# Editing a nanobody against a FeoA-like protein

The target was a ferrous iron transporter FeoA-like domain-containing protein from Bacillota.

Target sequence: MPERRGSVQYLSLVNLHVGDRCKVARIQAGSSATRRLYEMGFNTGAQIQVLKNDRGPIIVGLGGHKIALGRGLAAKMLVGMDQ

Starting nanobody, numbered sequentially along the chain: QVQLVESGGGMVQPGGSLRLSCAASGFTVGSYSMSWVRRAPGKGPEWVSTITAGDGTTDYADSVKGRFTISRDNAKNTLYLQMNSLKPEDTALYYCAKGDTDDPRVLGYWGQGTQVTVSS

Modelled complex:
Amino acid sequence: MPERRGSVQYLSLVNLHVGDRCKVARIQAGSSATRRLYEMGFNTGAQIQVLKNDRGPIIVGLGGHKIALGRGLAAKMLVGMDQ
Amino acid sequence: QVQLVESGGGMVQPGGSLRLSCAASGFTVGSYSMSWVRRAPGKGPEWVSTITAGDGTTDYADSVKGRFTISRDNAKNTLYLQMNSLKPEDTALYYCAKGDTDDPRVLGYWGQGTQVTVSS
């Protein structure tokens, strides 16, 4: 059984709302897409804020910079919910 | 197609009770981890409770433990959240979420939410 305390639920980045702050938890993708996201700075624990999430690319703040992610790639980025 | 429809929200006074329902279609509720998540005004998503696929082990956020009970009725394909001893800080939009096939901790599908307002 997984540990009851610290059971972590994840959301896809595409399900967040503008203004949400979250931490990258894991990437549910193949090795190539995962490497690409890591090279962009989306390492485990990286703090991001959703700046735009409508029909187009999702724009997040990471390390003081704005990064646009296509929705297909954003869907593979899983973020944790903090208490 | 997977669909989740929450209902049962409303306005109640502090100390009151509500029972939220989540009618599911397109999948069998008991075959997946199912969760409740809430968004208080001006805040991001907060996990509330989970019931696991199969054995139905339940888990709760510390803030609701002892007051809320998650359950399911596989015959009605419905998830429930019984909320007792409600407090103003429980005011939020409550969402039902289905766990992912590959990793039950990933909340892949969400309903539209049902509003709970705890106020005098």

All structures and binding effects described here came from computation rather than measurement.

## Trial 1: G108T

G108T, in the nanobody's CDR3 loop, was predicted to boost binding and became the baseline. The starting design could not be placed reliably on the target, whereas this variant could, with Thr108 grazing the target's Asn15. So light a contact explains little, but threonine is less flexible than glycine and may have steadied the loop.

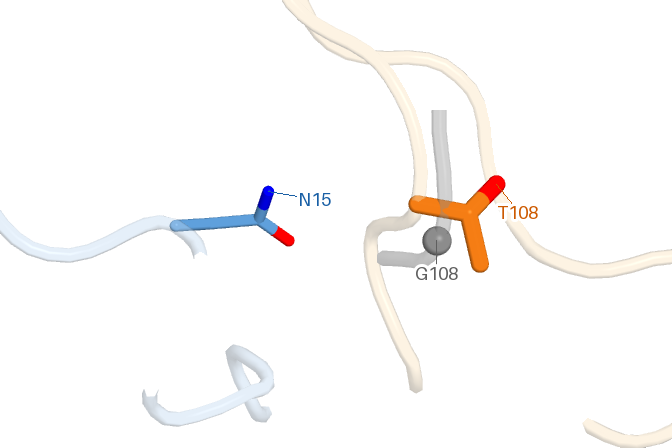
G108T near target Asn15, with the old residue in gray, the new side chain in orange and the target in blue. Only one of the repeated predictions is pictured each time, with dashes for its possible hydrogen bonds; a bond that most other predictions lack is treated as absent in the text.

## Trial 2: T108F

Changing the same position again, with T108F, brought a further predicted boost in binding. Phe108 rested against the target's Ser12, probably because its broad ring reached surface that threonine could not.

Nearby contacts shifted too. The binder's Tyr109 settled against target Leu11 and made a hydrogen bond from its backbone to Asn15, while binder Asp100 gained one to target Gln28. Binder Leu107 and Trp110 came away from Leu11, and Trp110 also left Asn15. Phe108 was carried forward.

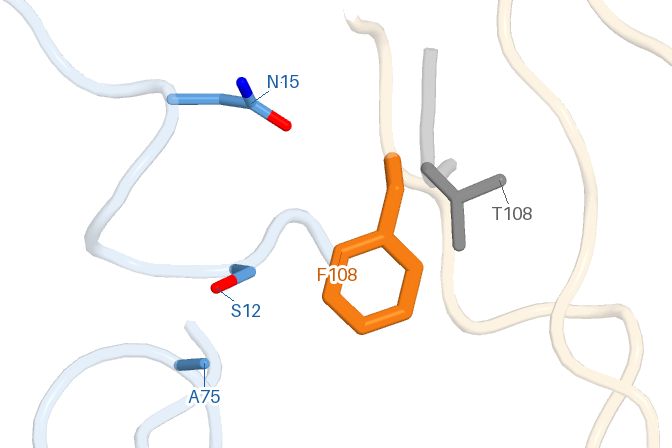
T108F with target Ser12, Asn15 and Ala75.

## Trial 3: Y109S

Y109S, at the next CDR3 position, was predicted to diminish binding. Tyr109 had lain against target Leu11 and Asn15, hydrogen bonding to the latter through its own backbone and its hydroxyl. Serine also has a hydroxyl but apparently lacked the reach, and it only brushed Asn15. Binder Asp100 lost its bond to target Gln28, and although binder Tyr95 picked up a contact with target His17, the baseline stood.

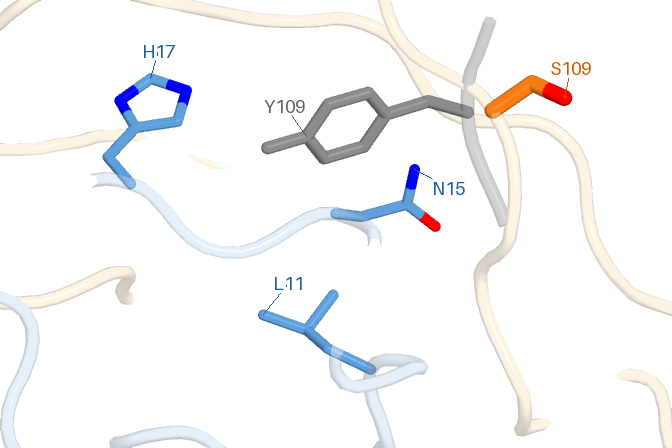
Y109S with target Leu11, Asn15 and His17.

## Trial 4: Y109F

Predicted binding also diminished with Y109F, which removed only the tyrosine's hydroxyl. The ring still met target Leu11, but the packing and hydrogen bonds with Asn15 disappeared. Elsewhere, binder Pro45, Trp47 and Asp100 lost their respective contacts with target Leu16, Gln83 and Gln28. The hydroxyl's bond to the Asn15 backbone may have helped seat the wider interface, and Tyr109 stayed.

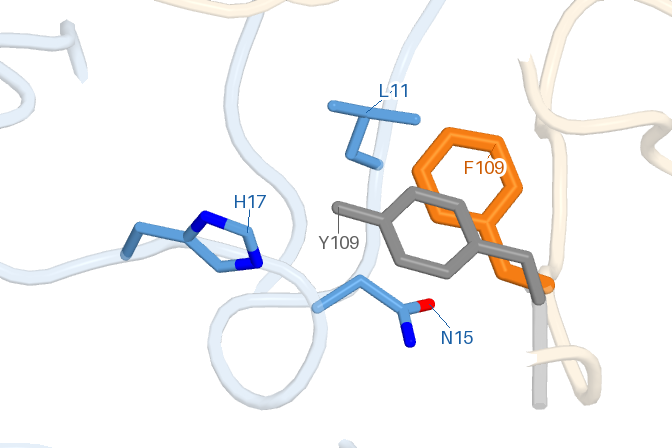
Y109F beside target Leu11, Asn15 and His17.

## Trial 5: L107N

The CDR3 edit L107N was predicted to boost binding. Leu107 had leaned on target Gln9 and Met81 while its backbone paired with those of Tyr10 and Ser12. Asparagine preserved that pairing and the Met81 contact, and added side-chain hydrogen bonds to Gln9 and the Tyr10 backbone.

The exposed edge of a strand offers polar groups to which leucine's side chain cannot hydrogen bond, so an amide of similar size plausibly suited it better. Asn107 joined Phe108 in the baseline.

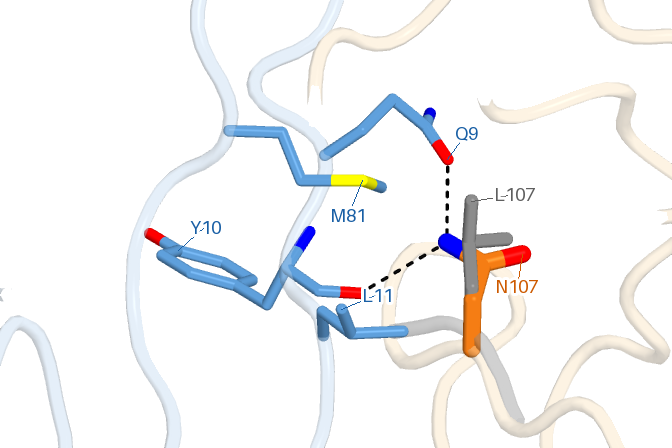
L107N among target Gln9, Tyr10, Leu11 and Met81.

## Trial 6: F108L

With F108L, binding was predicted to diminish sharply. Where the ring had pressed against target Ser12, leucine only skimmed Ser12 and Asn15. Binder Asn107 lost its backbone bond to Ser12, and binder Pro45 and Asp100 lost contacts with target Met81 and Gln28, respectively.

New packing of binder Arg105 against target Gln9, and binder Trp110 against target Leu11, did not compensate. Phe108, which was kept, seemed to help hold the neighbouring backbone in place.

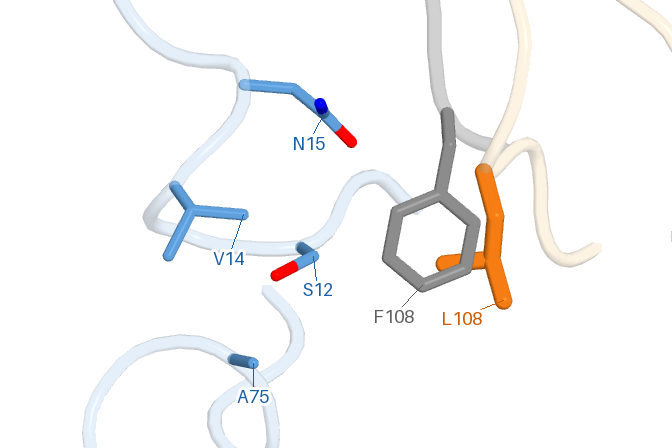
F108L with target Ser12, Val14, Asn15 and Ala75.

## Trial 7: N107F

N107F greatly diminished predicted binding. Phenylalanine lay against target Gln9 and kept the backbone pairing with Tyr10, but gave up asparagine's side-chain hydrogen bonds, the backbone bond to Ser12 and the Met81 contact. The nonpolar ring appeared to be a poor match for this strand edge.

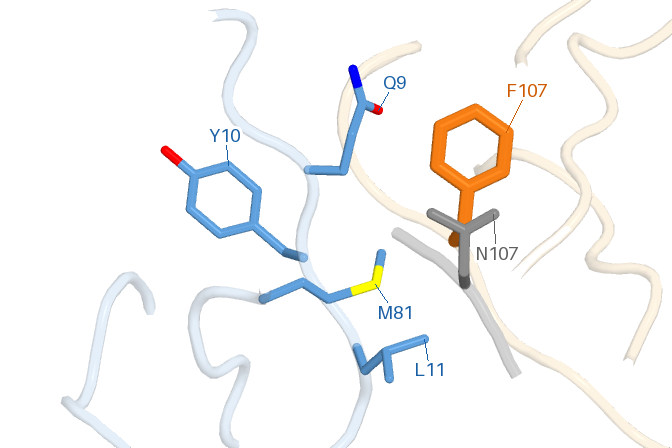
N107F with target Gln9, Tyr10, Leu11 and Met81.

## Trial 8: N107I

N107I was likewise predicted to diminish binding by a wide margin. No dependable bound arrangement emerged. Isoleucine's side chain cannot reproduce asparagine's bonds to target Gln9 and Tyr10, but neither could the original leucine's. Its branching close to the backbone may have been an additional obstacle.

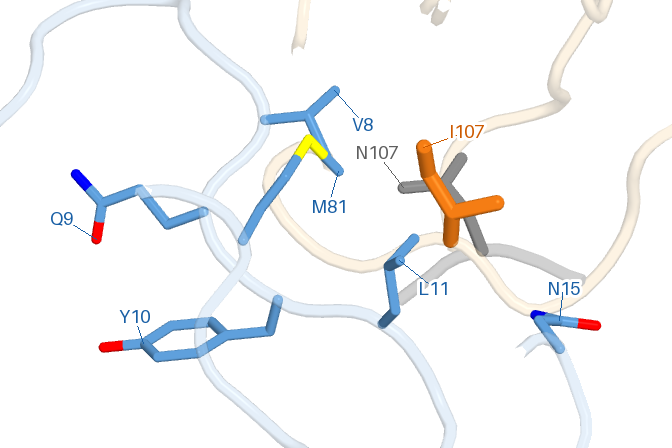
N107I with target Val8, Gln9, Tyr10, Leu11, Asn15 and Met81.

## Trial 9: D103T

Earlier in CDR3, D103T was predicted to diminish binding severely. Asp103 had formed a salt bridge with the target's Arg26, and with neutral threonine the nanobody could no longer be placed with confidence. This suggested that the charge pair anchored the loop.

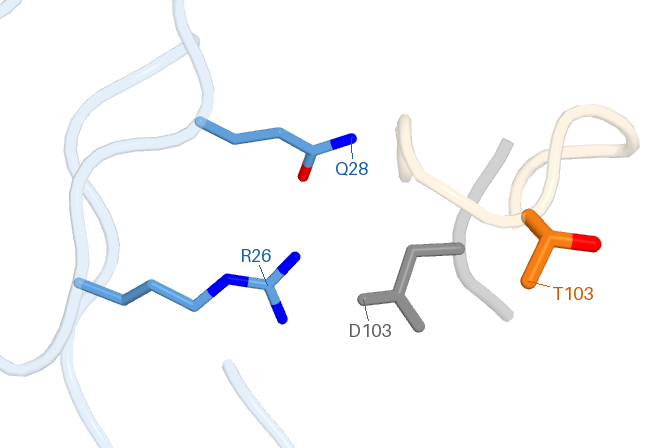
D103T laid onto the baseline's pose, with target Arg26 and Gln28.

## Trial 10: D59S

D59S, in CDR2, left predicted binding essentially unchanged. Asp59 had only grazed target Gly6 and Ser7, and serine made no consistent contact. There was probably little to lose at this fringe of the interface, and the edit was not carried forward.

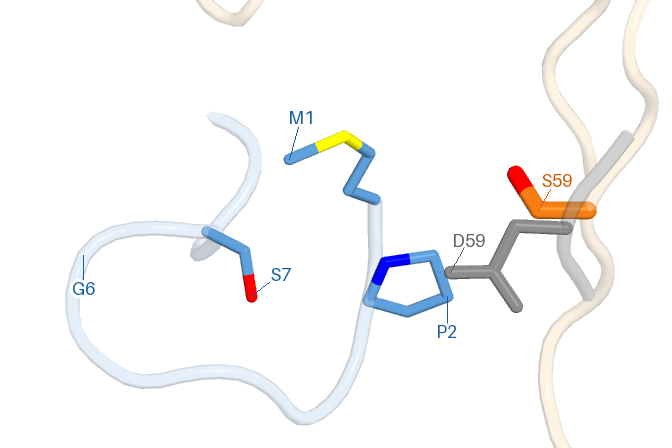
D59S with target Met1, Pro2, Gly6 and Ser7.

## Trial 11: D103S

Binding was predicted to diminish steeply with D103S. The carboxylate that had paired with target Arg26 was gone, and the variant had no well-defined position on the target. Serine and threonine can both hydrogen bond, so their shared result pointed to a need for negative charge beyond simple polarity.

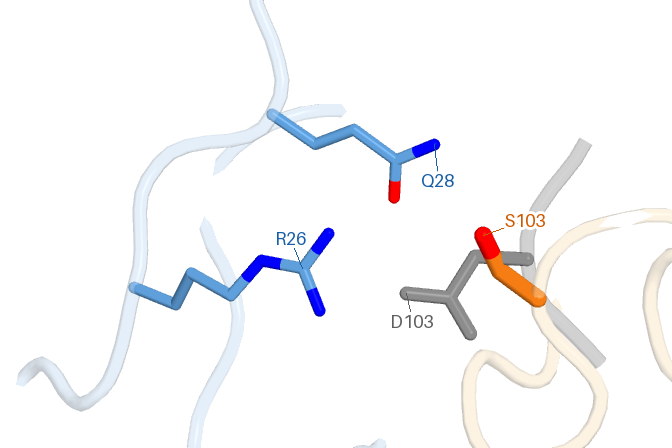
D103S overlaid on the baseline's pose, beside target Arg26 and Gln28.

## Trial 12: V106S

V106S, in CDR3, was predicted to diminish binding greatly. Val106 had nestled against the target's Leu78, whereas the serine variant yielded no trustworthy complex. A small polar side chain was probably unable to cover that hydrophobic surface.

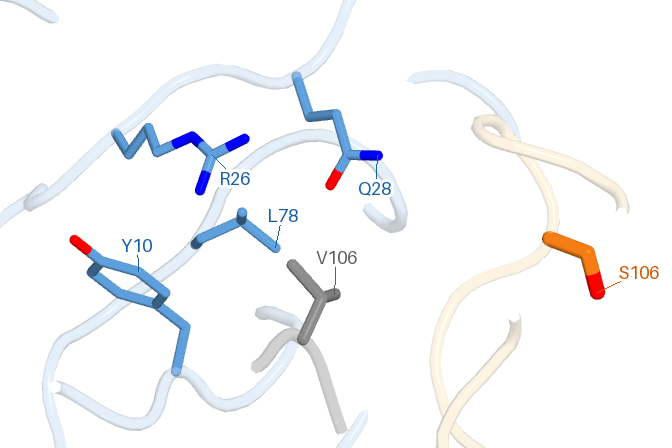
V106S laid onto the baseline's pose, with target Tyr10, Arg26, Gln28 and Leu78.

## Trial 13: R105N

The neighbouring edit R105N sharply diminished predicted binding. Arg105 had sat close to the target's Arg26, a potentially repulsive pairing, but it had also lain along target Tyr10 and bonded to it backbone to backbone. With asparagine, the nanobody's placement became uncertain. The long side chain's packing may have been worth more than relief from the like charge.

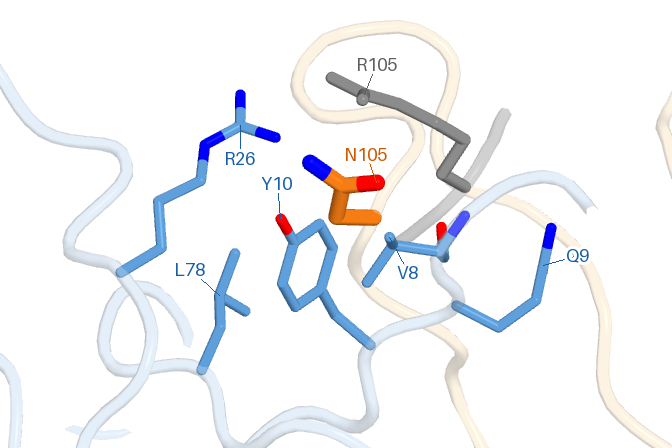
R105N superimposed on the baseline's pose, with target Val8, Gln9, Tyr10, Arg26 and Leu78.

## Trial 14: Y109L

Y109L was predicted to diminish binding. Leucine kept the packing against target Leu11 and Asn15, and its backbone still bonded to Asn15. What it lacked was tyrosine's side-chain bond to the Asn15 backbone. Serine and phenylalanine had lost that bond too, suggesting that a hydroxyl at the end of a long ring mattered here.

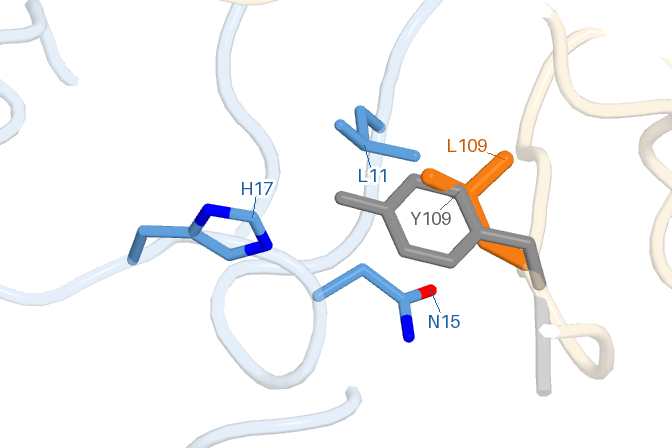
Y109L with target Leu11, Asn15 and His17.

## Trial 15: V106T

Predicted binding diminished greatly with V106T. Threonine has nearly the shape of valine, with a hydroxyl replacing a methyl group, yet the variant found no convincing fit. Together with the serine result, this implied that the side chain facing target Leu78 needed to be nonpolar.

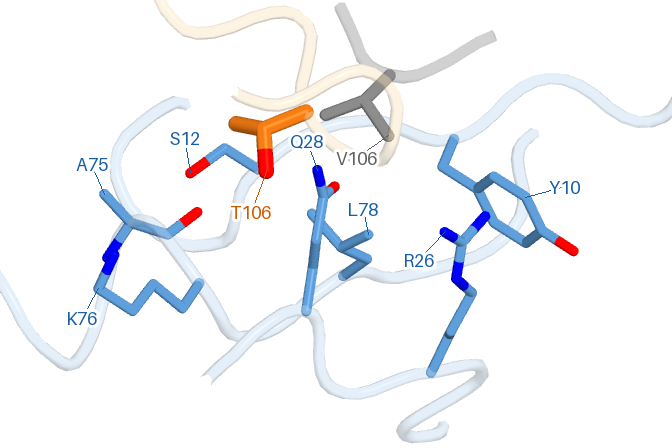
V106T laid onto the baseline's pose, with target residues including Tyr10, Ser12 and Leu78.

## Trial 16: S35H

In CDR1, S35H was predicted to diminish binding severely. Ser35 had made only glancing contact with target Gln9, too little to explain why the histidine variant could not be positioned reliably. The larger side chain may have crowded the interface or the nanobody's own CDR3.

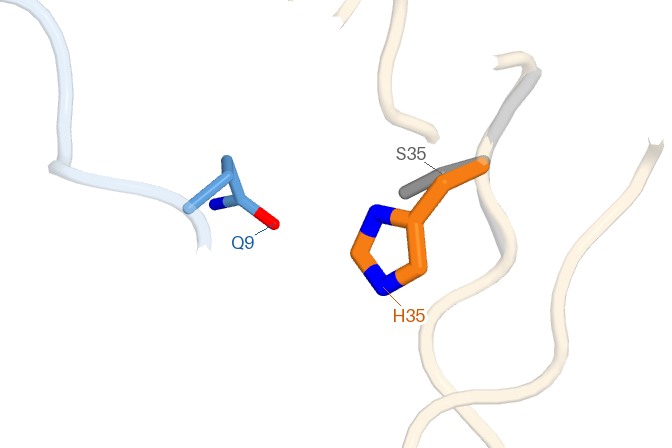
S35H overlaid on the baseline's pose, near target Gln9.

## Trial 17: R105S

R105S left predicted binding much diminished. As with asparagine at this position, no clear binding arrangement remained. Both edits removed the like charge near target Arg26 but also shortened the side chain, supporting the inference that arginine's reach along target Tyr10 was valuable.

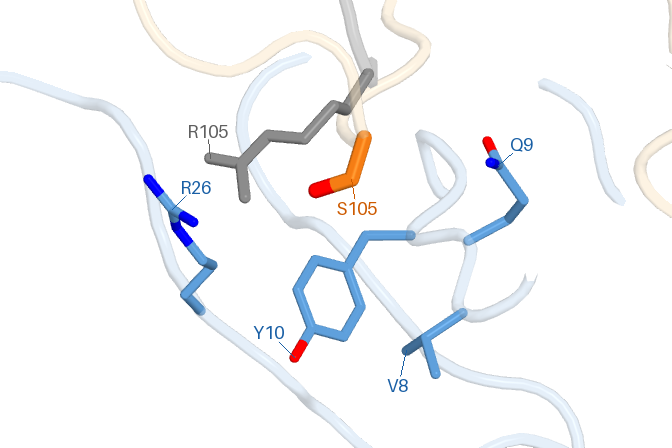
R105S with target Val8, Gln9, Tyr10 and Arg26.

## Trial 18: N107W

N107W was predicted to diminish binding. Tryptophan, whose ring carries a hydrogen bond donor, kept a bond to target Gln9, the backbone pairing with Tyr10 and Ser12, and the Met81 contact. It lacked asparagine's side-chain bond to the Tyr10 backbone. Its setback was milder than that of the smaller phenylalanine, so size alone did not seem to govern this position.

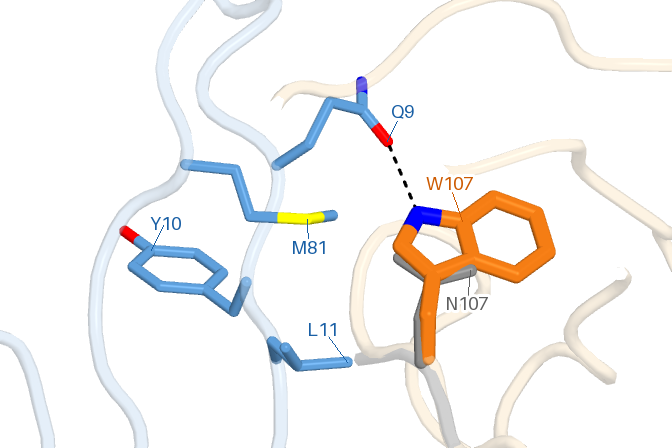
N107W among target Gln9, Tyr10, Leu11 and Met81.

## Trial 19: N107Q

Lengthening the side chain by one carbon, with N107Q, was predicted to diminish binding sharply. Glutamine retained the backbone pairing with target Tyr10 and the Met81 contact, but lost the side-chain bonds to Gln9 and Tyr10 and the backbone bond to Ser12. The same amide, held farther out, apparently missed its partners.

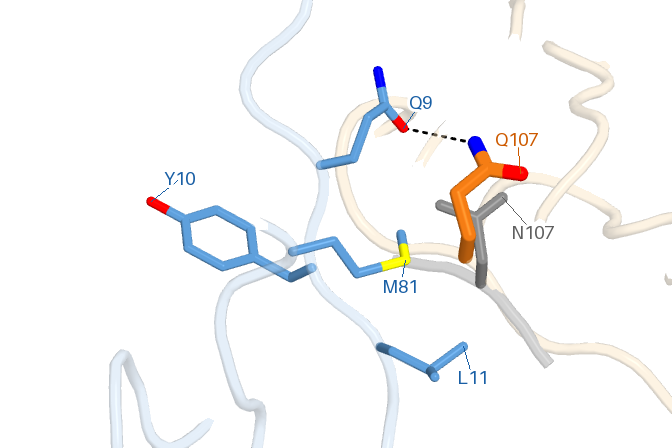
N107Q beside target Gln9, Tyr10, Leu11 and Met81.

## The final design

The best design was the baseline set in trial 5, carrying L107N+G108F relative to the start. Together these edits were predicted to boost binding greatly, although confidence in the modelled interface was only moderate.

Final sequence: QVQLVESGGGMVQPGGSLRLSCAASGFTVGSYSMSWVRRAPGKGPEWVSTITAGDGTTDYADSVKGRFTISRDNAKNTLYLQMNSLKPEDTALYYCAKGDTDDPRVNFYWGQGTQVTVSS

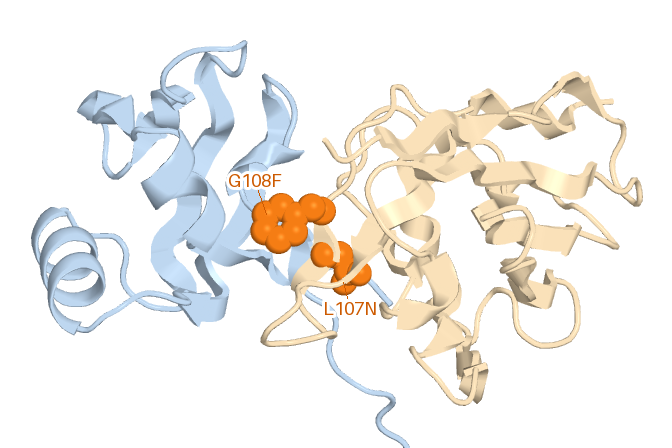
The final complex, with the target in pale blue, the nanobody in pale orange and the side chains of L107N+G108F as orange spheres.

## What this target wants from a binder

The predictions favored a CDR3 whose backbone paired with the target strand from Tyr10 to Ser12. At binder position 107 they preferred asparagine, whose short amide reached target Gln9 and the Tyr10 backbone. Position 108 did best with a phenylalanine ring against target Ser12, and 109 with a tyrosine that covered target Leu11 and bonded to Asn15.

They also favored a negative charge at binder position 103 opposite target Arg26, a long arginine at 105 along target Tyr10, and a nonpolar valine at 106 against target Leu78. Binder Asp100 added a hydrogen bond to target Gln28, though no edit tested it directly.

The framework's contacts were likewise untested. Binder Val37, Pro45 and Trp47 gathered around target Met81, with the backbones of Pro45 and Trp47 bonding to that of target Asp82. Binder Arg39 met target His17 and formed a salt bridge with Asp20.

The predictions argued against neutralizing binder position 103, shortening 105, making 106 polar or placing histidine at 35. Chemical resemblance offered little protection, since V106T, N107Q and Y109F all diminished predicted binding.